# Fitting a minibinder to the F subunit of a vacuolar ATPase

This site poses a mixed chemical problem: nonpolar side chains from helices and strands lie beside exposed backbone groups and a loop bearing both charges. The target was the F subunit of the vacuolar H+-transporting two-sector ATPase from Chromatiaceae, and the binder was a three-helix protein of 79 residues. All structures and binding effects were computed rather than measured.

Target sequence: MDAVFIGDEISAAGWRLAGLQCHVPPPTSAEVTALFQRVRDEAGLVLITAELAEQLSQRLLDEALRTQSPPTLVIADIRGRRQPADLAASLKRQLGLAE

Starting binder: SILAKMLDPKSFNKYLNQLIPVIKAMIKMLKKKGSKDAKKRVKDLEEYLKVLEDIAENSKSEKEAFERFIDHIEEFERN

Backbone model:
């Protein structure tokens, strides 16, 4: 499995055009955490929307973003209710493109 | 369509501007891998990126950009 998206159904429709495997879990800590950990074990790249990332413990999210194994990106929600503070810098760090 | 009722043009245009650099970064990373799966993903992402860039650059309004995106999604889902 190469790239996986975790988020809302609207965003997922777009990512399916690019061939990503998409998951739209219930927005609860238990279900998002279980899915995120399973996907991390299997995927080569993980995208997760900011709203769902808020359901993860800070410790788990920080570990994922710090280790980048697999590369993990927190991306904006399509409705714009939550956003990463610095998407460009986060992408560079997460994908090993730090300058 | 149901997608058109769930989203508004202003929110979509903000999302579109944030999505394009994500896709570009993914393409760059996957090109370095060079595997058959990575090459297929790059092709799909480049096609998606072309559609999104055309919508962002050539739409006359936020409403038109949103409508073009929804039309593209609905066409894909029908086929």
């Amino acid at each position: 499995m190469d790239a996986v998206f975790i988020g809302d159904e609207i965003s997922a429709a777009g990512w399916r055009l690019a061939g990503l495997q998409c998951h739209v879990p219930p927005p609860t800590s238990a279900e998002v955490t279980a899915l995120f950990q399973r996907v991390r074990d299997e995927a080569g790249l993980v995208l997760i929307t900011a709203e769902l990332a808020e359901q993860l413990s800070q410790r788990l999210l920080d570990e994922a973003l710090r280790t980048q194994s697999p590369p993990t990106l927190v991306i904006a929600d399509i409705r714009g209710r939550r956003q990463p503070a610095d998407l460009a810098a986060s992408l560079k760090r997460q994908l090993g493109l730090a300058e | 369509s149901i997608l058109a009722k769930m989203l508004d043009p202003k929110s979509f245009n903000k999302y579109l501007n944030q999505l394009i650099p994500v896709i570009k970064a993914m393409i760059k990373m996957l090109k370095k891998k060079g595997s058959k799966d990575a090459k297929k993903r790059v092709k799909d992402l480049e096609e998606y990126l072309k559609v999104l860039e055309d919508i962002a650059e050539n739409s006359k309004s936020e409403k038109e950009a949103f409508e073009r995106f929804i039309d593209h999604i609905e066409e894909f889902e029908r086929n």

Each candidate carried substitutions in the reference, meaning the best binder up to that point.

## The central face and its borders

The first candidate combined V22I and R41K. Binder Val22 had rested on target Ile75, while binder Arg41 had formed a salt bridge with target Asp2 and hydrogen bonds to the backbone of Ala18 and Gly19. Predicted affinity was lower. Isoleucine additionally reached target Trp15 and Leu91, but lysine kept only the Gly19 bond. The lost polar contacts may have outweighed the added packing.

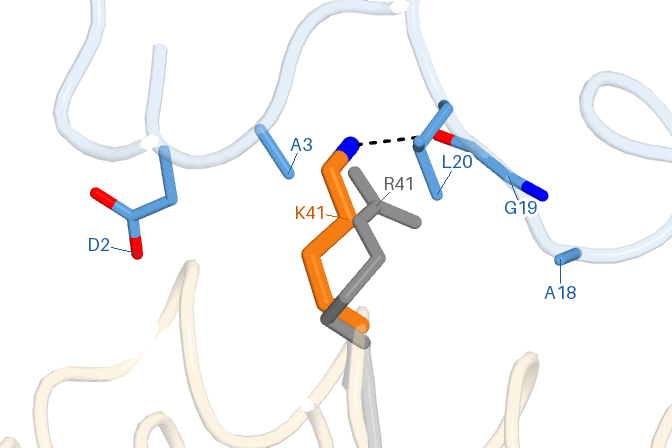
R41K is shown with the old side chain in gray, the new one in orange, and target residues including Asp2, Ala18 and Gly19 in blue. These views use one predicted model apiece and draw its polar contacts as dashes; the description keeps to bonds found in a majority of the models.

K14Q and Y15D altered helix 1, where the lysine had grazed target Gly80 and Gln83 and the tyrosine had lain against target Asp77 and Ile78. The pair was predicted to impair binding severely. No reliable bound arrangement emerged. Replacing an aromatic ring with a carboxylate near target Asp77 was a plausible cause, though neither substitution was tested alone.

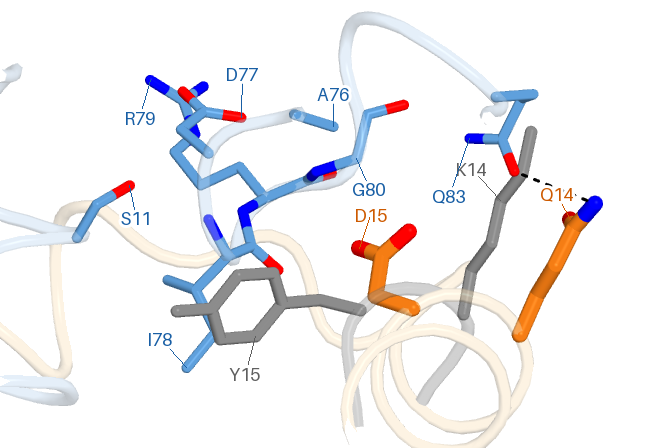
Y15D and K14Q are shown near target Asp77, Ile78, Gly80 and Gln83.

I70F replaced a helix 3 isoleucine that had no consistent target contact. This candidate outperformed the start in silico and became the reference. The ring only brushed target Ile10 and Ala13. Elsewhere, binder Gln18 gained target Leu87 and binder Val22 gained target Trp15, while contacts with target Asp77, Arg79 and Gln83 were lost. The benefit may have come from helix 1 settling onto nonpolar surface.

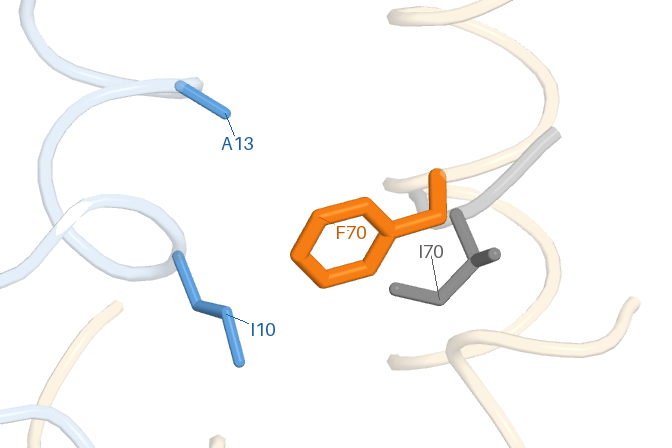
I70F is shown beside target Ile10 and Ala13.

K28R came with Y48F. Binder Lys28 had skimmed target Leu97, and binder Tyr48 had covered target Leu17 and Ala18 while hydrogen-bonding to the Gly14 backbone. By the model, the candidate was far less likely to bind, and it could not be placed with confidence. Loss of the tyrosine hydroxyl was a reasonable suspect, but the arginine may have contributed.

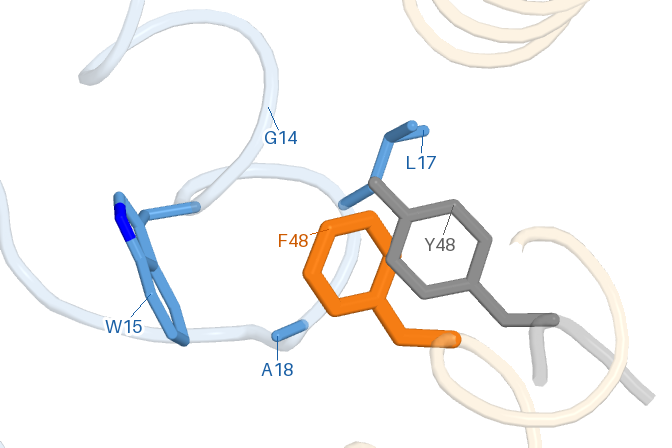
Y48F is shown with target Gly14, Trp15, Leu17 and Ala18.

H72F changed a helix 3 histidine in glancing contact with target Leu17. Predicted affinity stayed about level, so the reference was retained. Phenylalanine sat more fully against that leucine, perhaps adding little because other binder residues already covered it.

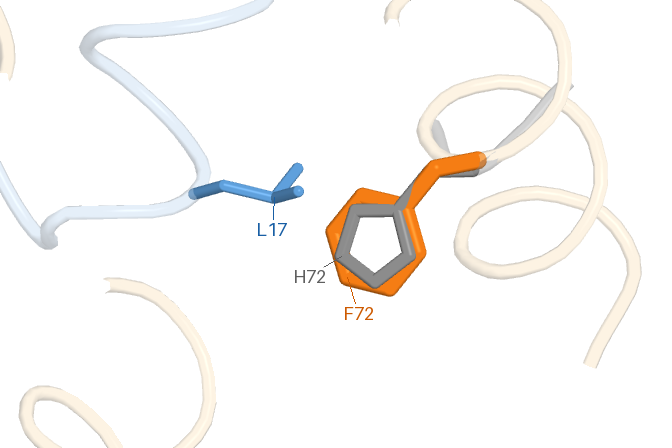
H72F is shown next to target Leu17.

Q18F replaced a helix 1 glutamine that lay against target Ile75, Ala76 and Leu87 and hydrogen-bonded to the Ala76 backbone. The candidate was predicted to bind worse. The ring kept the same neighbors without the bond, and binder Val22 lost target Leu91. Covering a backbone polar group without pairing it probably carried a cost.

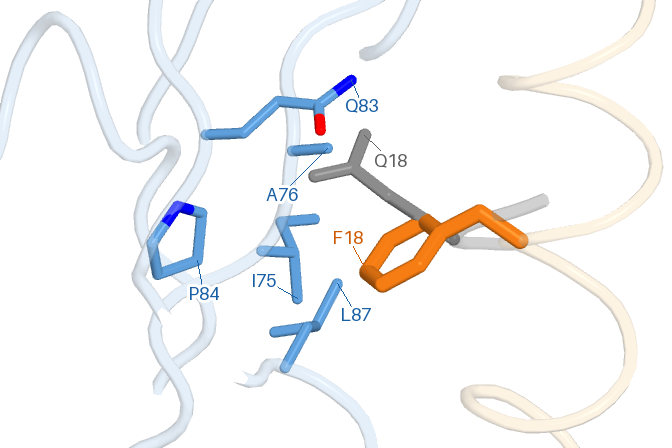
Q18F is shown among target Ile75, Ala76 and Leu87.

## Helices 2 and 3 and the target's termini

R41W was paired with I73E. In this reference, binder Arg41 hydrogen-bonded to the backbone of target Met1, and binder Ile73 touched target Ala13 and Leu17. The pair underperformed in silico. Tryptophan kept the bond and spread over target Met1, Ala3, Gly19 and Leu20, whereas glutamate lost Ala13. A charge on nonpolar surface or excess bulk at position 41 could have been responsible.

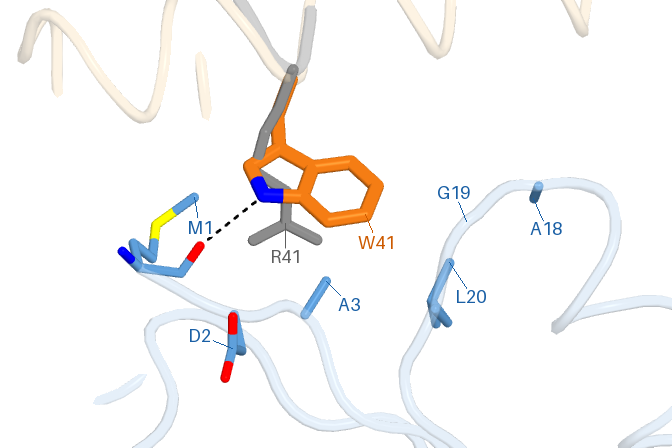
R41W is shown near target Met1, Ala3, Gly19 and Leu20, with the old binder laid onto the new pose.

Another candidate joined R41W to L45W, changing both the arginine bonded to target Met1 and a helix 2 leucine resting on target Ala18. It was predicted to bind worse. Binder Trp41 lay on target Asp2, Ala3, Gly44 and Leu45 without the Met1 bond, and binder Trp45 met target Ala18, Leu20 and Leu45. The binder shifted, with helix 1 gaining some contacts but losing others to target Trp15, Leu20 and Leu87, which suggested crowding by the two large rings.

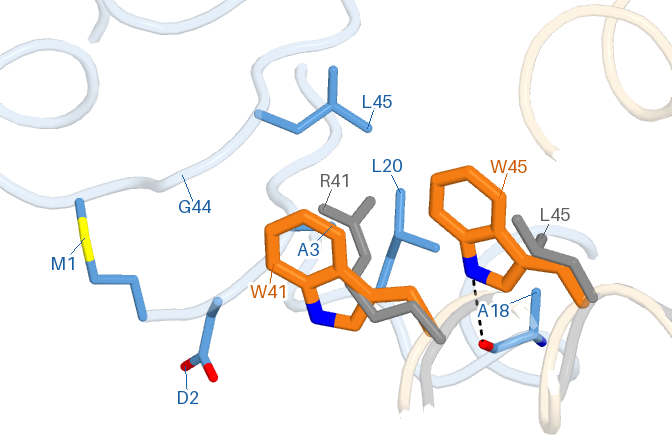
R41W and L45W are shown near target Asp2, Ala18, Leu20 and Leu45, with the old binder overlaid on the new pose.

K28Y replaced the helix 1 lysine that lightly touched target Leu97. The model found little difference from the reference. Tyrosine made fuller contact with that leucine, but packing against the target's terminal loop apparently offered little.

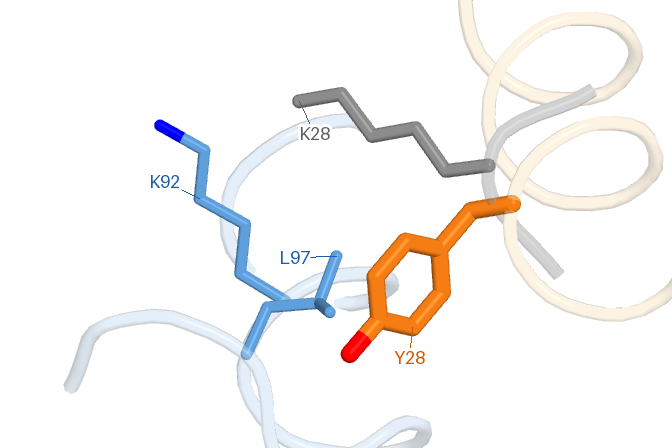
K28Y is shown with target Lys92 and Leu97.

Y48L removed the helix 2 tyrosine that bonded to the backbone of target Gly14 and covered Leu17 and Ala18. Predicted affinity fell. Leucine preserved both nonpolar contacts but could not make the hydrogen bond. This supported a role for the hydroxyl, which phenylalanine also lacked, without explaining the larger predicted loss from K28R with Y48F.

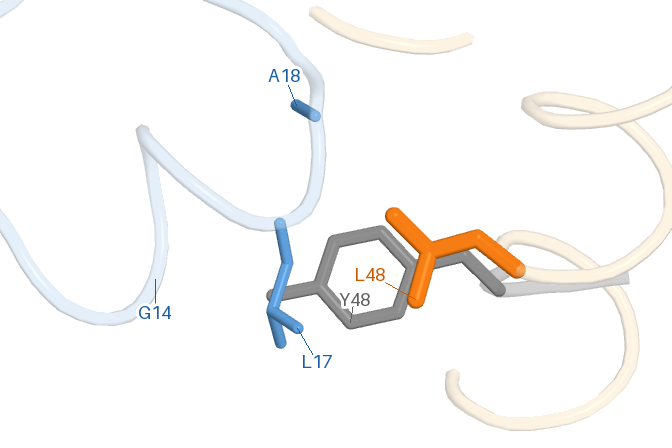
Y48L is shown against target Gly14, Leu17 and Ala18.

I73T and F76M changed two helix 3 residues on target Leu17, with the isoleucine also reaching target Ala13. The candidate roughly matched the reference in silico and was not adopted. Both new side chains still touched Leu17. The Ala13 contact seemed dispensable, so its loss alone probably did not explain the earlier result involving I73E.

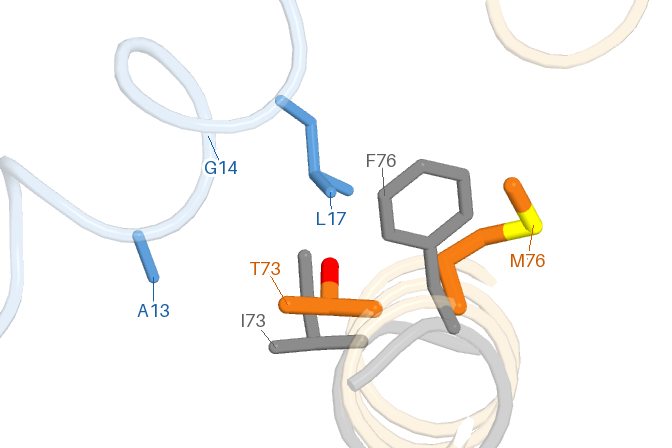
I73T and F76M are shown with target Ala13, Gly14 and Leu17.

## Helix 1 and the loop before it

P21L replaced a proline within helix 1 that just reached target Leu87 and Leu91. Predicted affinity was far higher, and this candidate, carrying I70F and P21L, became the reference. Leucine touched the same residues just as lightly, while binder Lys14 gained target Gln83 and binder Val22 lost target Leu91. These contacts did not explain the effect. Leucine may instead have steadied the helix by supplying the backbone amide hydrogen that proline lacks.

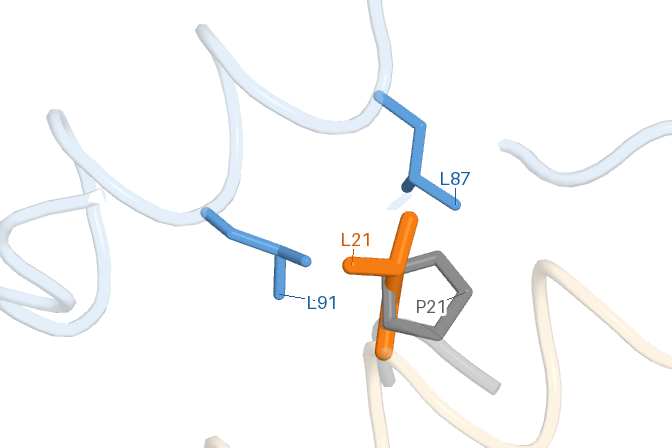
P21L is shown beside target Leu87 and Leu91.

L19K was combined with R41K. Binder Leu19 had nestled against target Gly14 and Trp15, and binder Arg41 had bonded to target Met1. Together the substitutions were predicted to impair binding greatly. Binder Lys19 kept its neighbors and bonded to the Gly14 backbone, but binder Tyr15 lost its backbone bonds to target Ser11 and Gly14, and binder Lys41 scarcely reached Met1. Burying a charge at position 19 was probably part of the penalty.

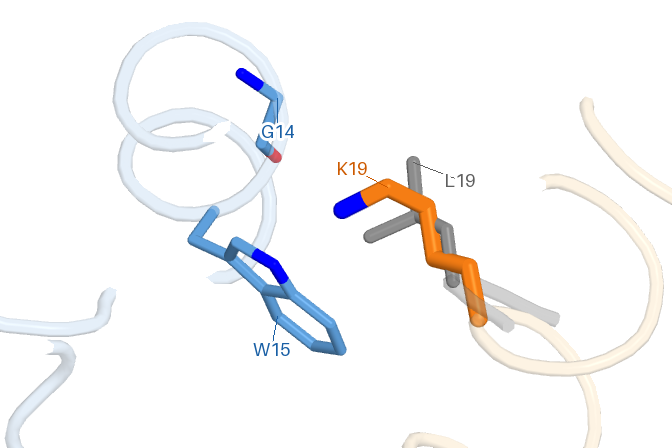
L19K is shown against target Gly14 and Trp15.

S11Y and K28Q replaced a loop serine grazing target Ile78 and Arg79 and the lysine now resting on target Leu97. Predicted binding was essentially unchanged. Tyrosine lay against target Arg79 and Gly80, and glutamine kept the Leu97 contact. Both positions seemed peripheral enough to accept different side chains.

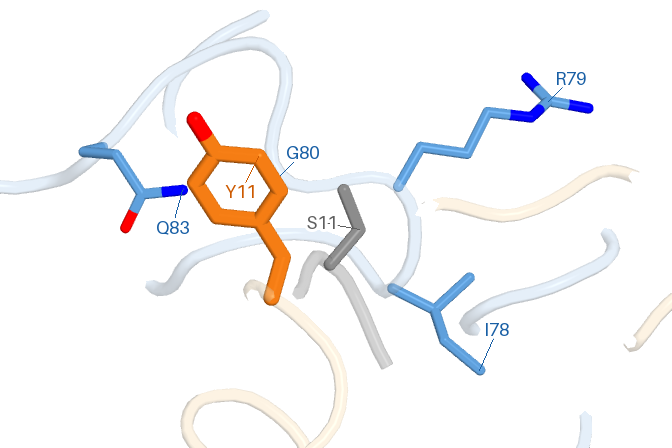
S11Y is shown near target Ile78, Arg79 and Gly80.

L30V shortened a helix 1 side chain that touched target Met1. By the model, the candidate was about as likely to bind as the reference. Valine made no lasting target contact, suggesting that this packing contributed little.

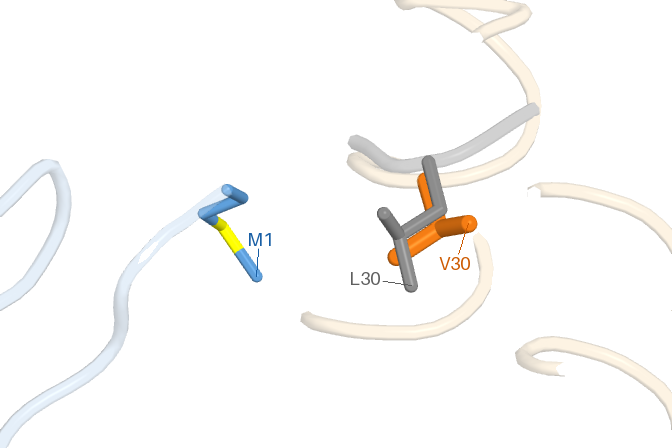
L30V is shown with target Met1.

M6L accompanied L19K in another candidate. The loop methionine had brushed target Ile78, and binder Leu19 had covered target Gly14 and Trp15. The pair underperformed by a wide margin in silico. Binder Leu6 found no steady partner, binder Lys19 again bonded to target Gly14, and binder Tyr15 again lost its own bond there. Two similar results implicated the shared lysine, although it was never tested alone.

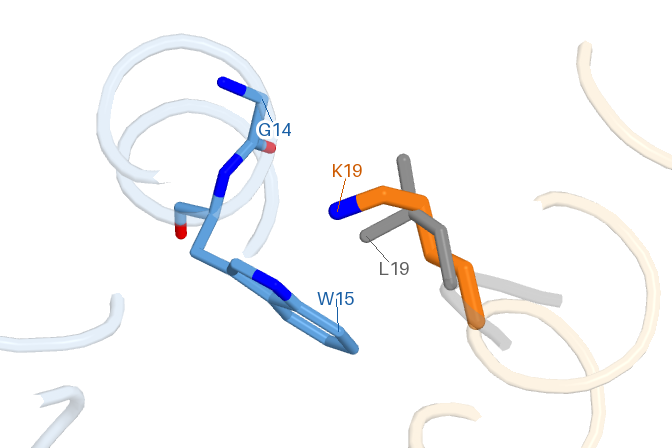
L19K is shown beside target Gly14 and Trp15.

Q18N shortened the glutamine that contacted target Ile75, Ala76 and Leu87 and bonded to the Ala76 backbone. Predicted affinity hardly moved, and the reference stood. Asparagine gave up the packing but kept the bond. Since phenylalanine had done the reverse, the hydrogen bond appeared to be the more valuable interaction.

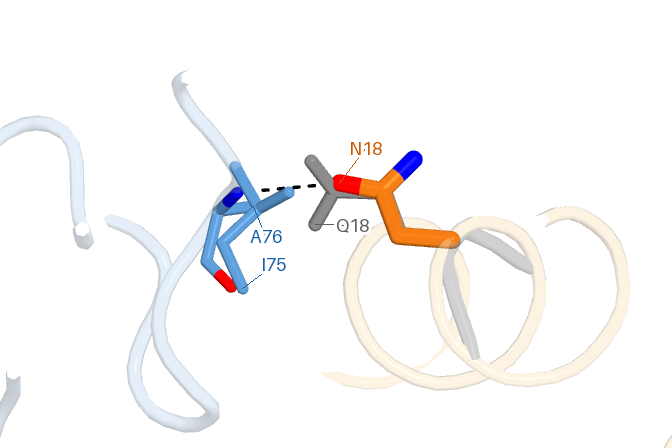
Q18N is shown with target Ile75 and Ala76, with the old binder superimposed on the new pose.

L19F put an aromatic ring in place of the leucine on target Gly14 and Trp15. It was predicted to impair binding. Phenylalanine kept both contacts, but binder Tyr15 exchanged its backbone bonds to target Ser11 and Gly14 for a bond to target Trp15 and contact with Asp77. Like lysine, the ring may have displaced this neighboring tyrosine.

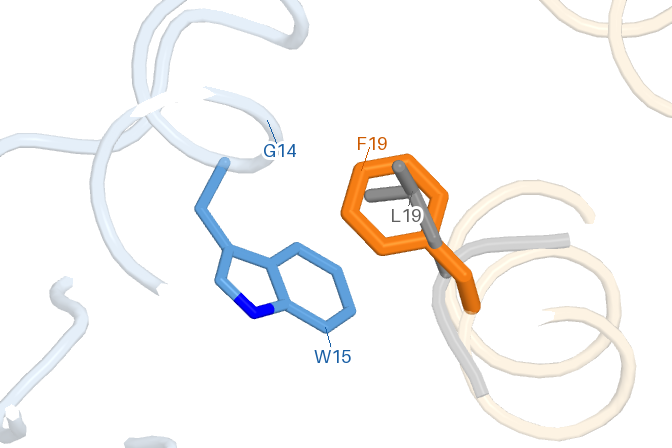
L19F is shown next to target Gly14 and Trp15.

S11G and K33E changed the loop serine that skimmed target Ile78 and Arg79 and a helix 1 lysine with no regular target partner. The candidate was predicted to bind better and became the reference. Glycine lightly touched target Ile78, Arg79 and Gly80, and glutamate hydrogen-bonded to the backbone of target Met1. Binder Lys14, Val22 and Phe70 gained target Gly80, Leu91 and Ile10, respectively. The new bond, a more pliable loop or both could have helped.

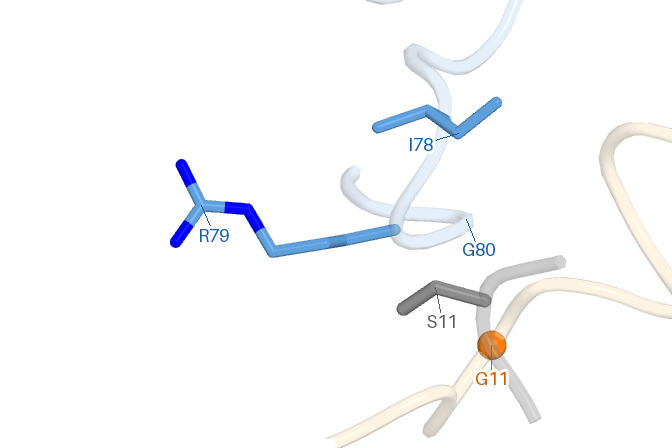
S11G is shown near target Ile78, Arg79 and Gly80.

## The interface as a whole

The best design overall carried S11G, P21L, K33E and I70F, and its predicted affinity was far higher than that of the start.

Final binder: SILAKMLDPKGFNKYLNQLILVIKAMIKMLKKEGSKDAKKRVKDLEEYLKVLEDIAENSKSEKEAFERFFDHIEEFERN

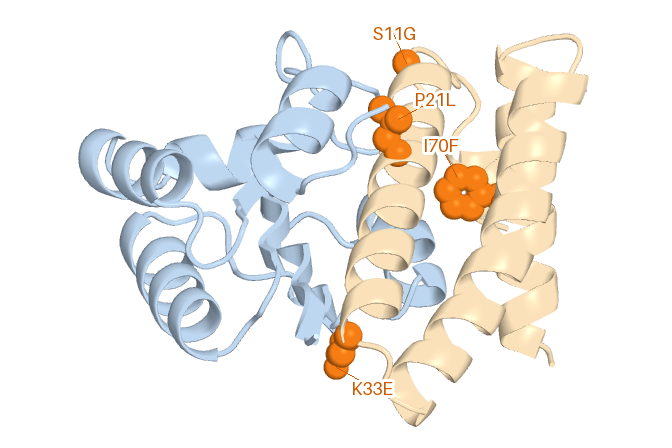
The final complex is shown with the target in pale blue, the binder in pale orange, and side chains differing from the start as orange spheres.

The predictions favored a largely nonpolar face on helix 1, with binder Leu19 on target Gly14 and Trp15, binder Val22 on target Trp15, Leu47 and Leu91, and binder Met26 on target Met1, Leu20 and Leu45. They strongly preferred leucine to proline at binder position 21 and favored phenylalanine at position 70, near target Ile10 and Ile78.

Around that face, they favored side chains able to pair with the target's backbone: binder Tyr15 with target Ser11 and Gly14, binder Tyr48 with target Gly14, and an amide at binder position 18 with target Ala76. Binder Glu33 and Arg41 both bonded to target Met1, though these positions, like 15, were only varied in paired substitutions. Binder positions 28, 30, 72 and 76 appeared more forgiving. The predictions argued against charge at 15 or 19, extra bulk at 19 or at 41 and 45 together, and giving up a hydrogen bond to the target's backbone for nonpolar contact alone.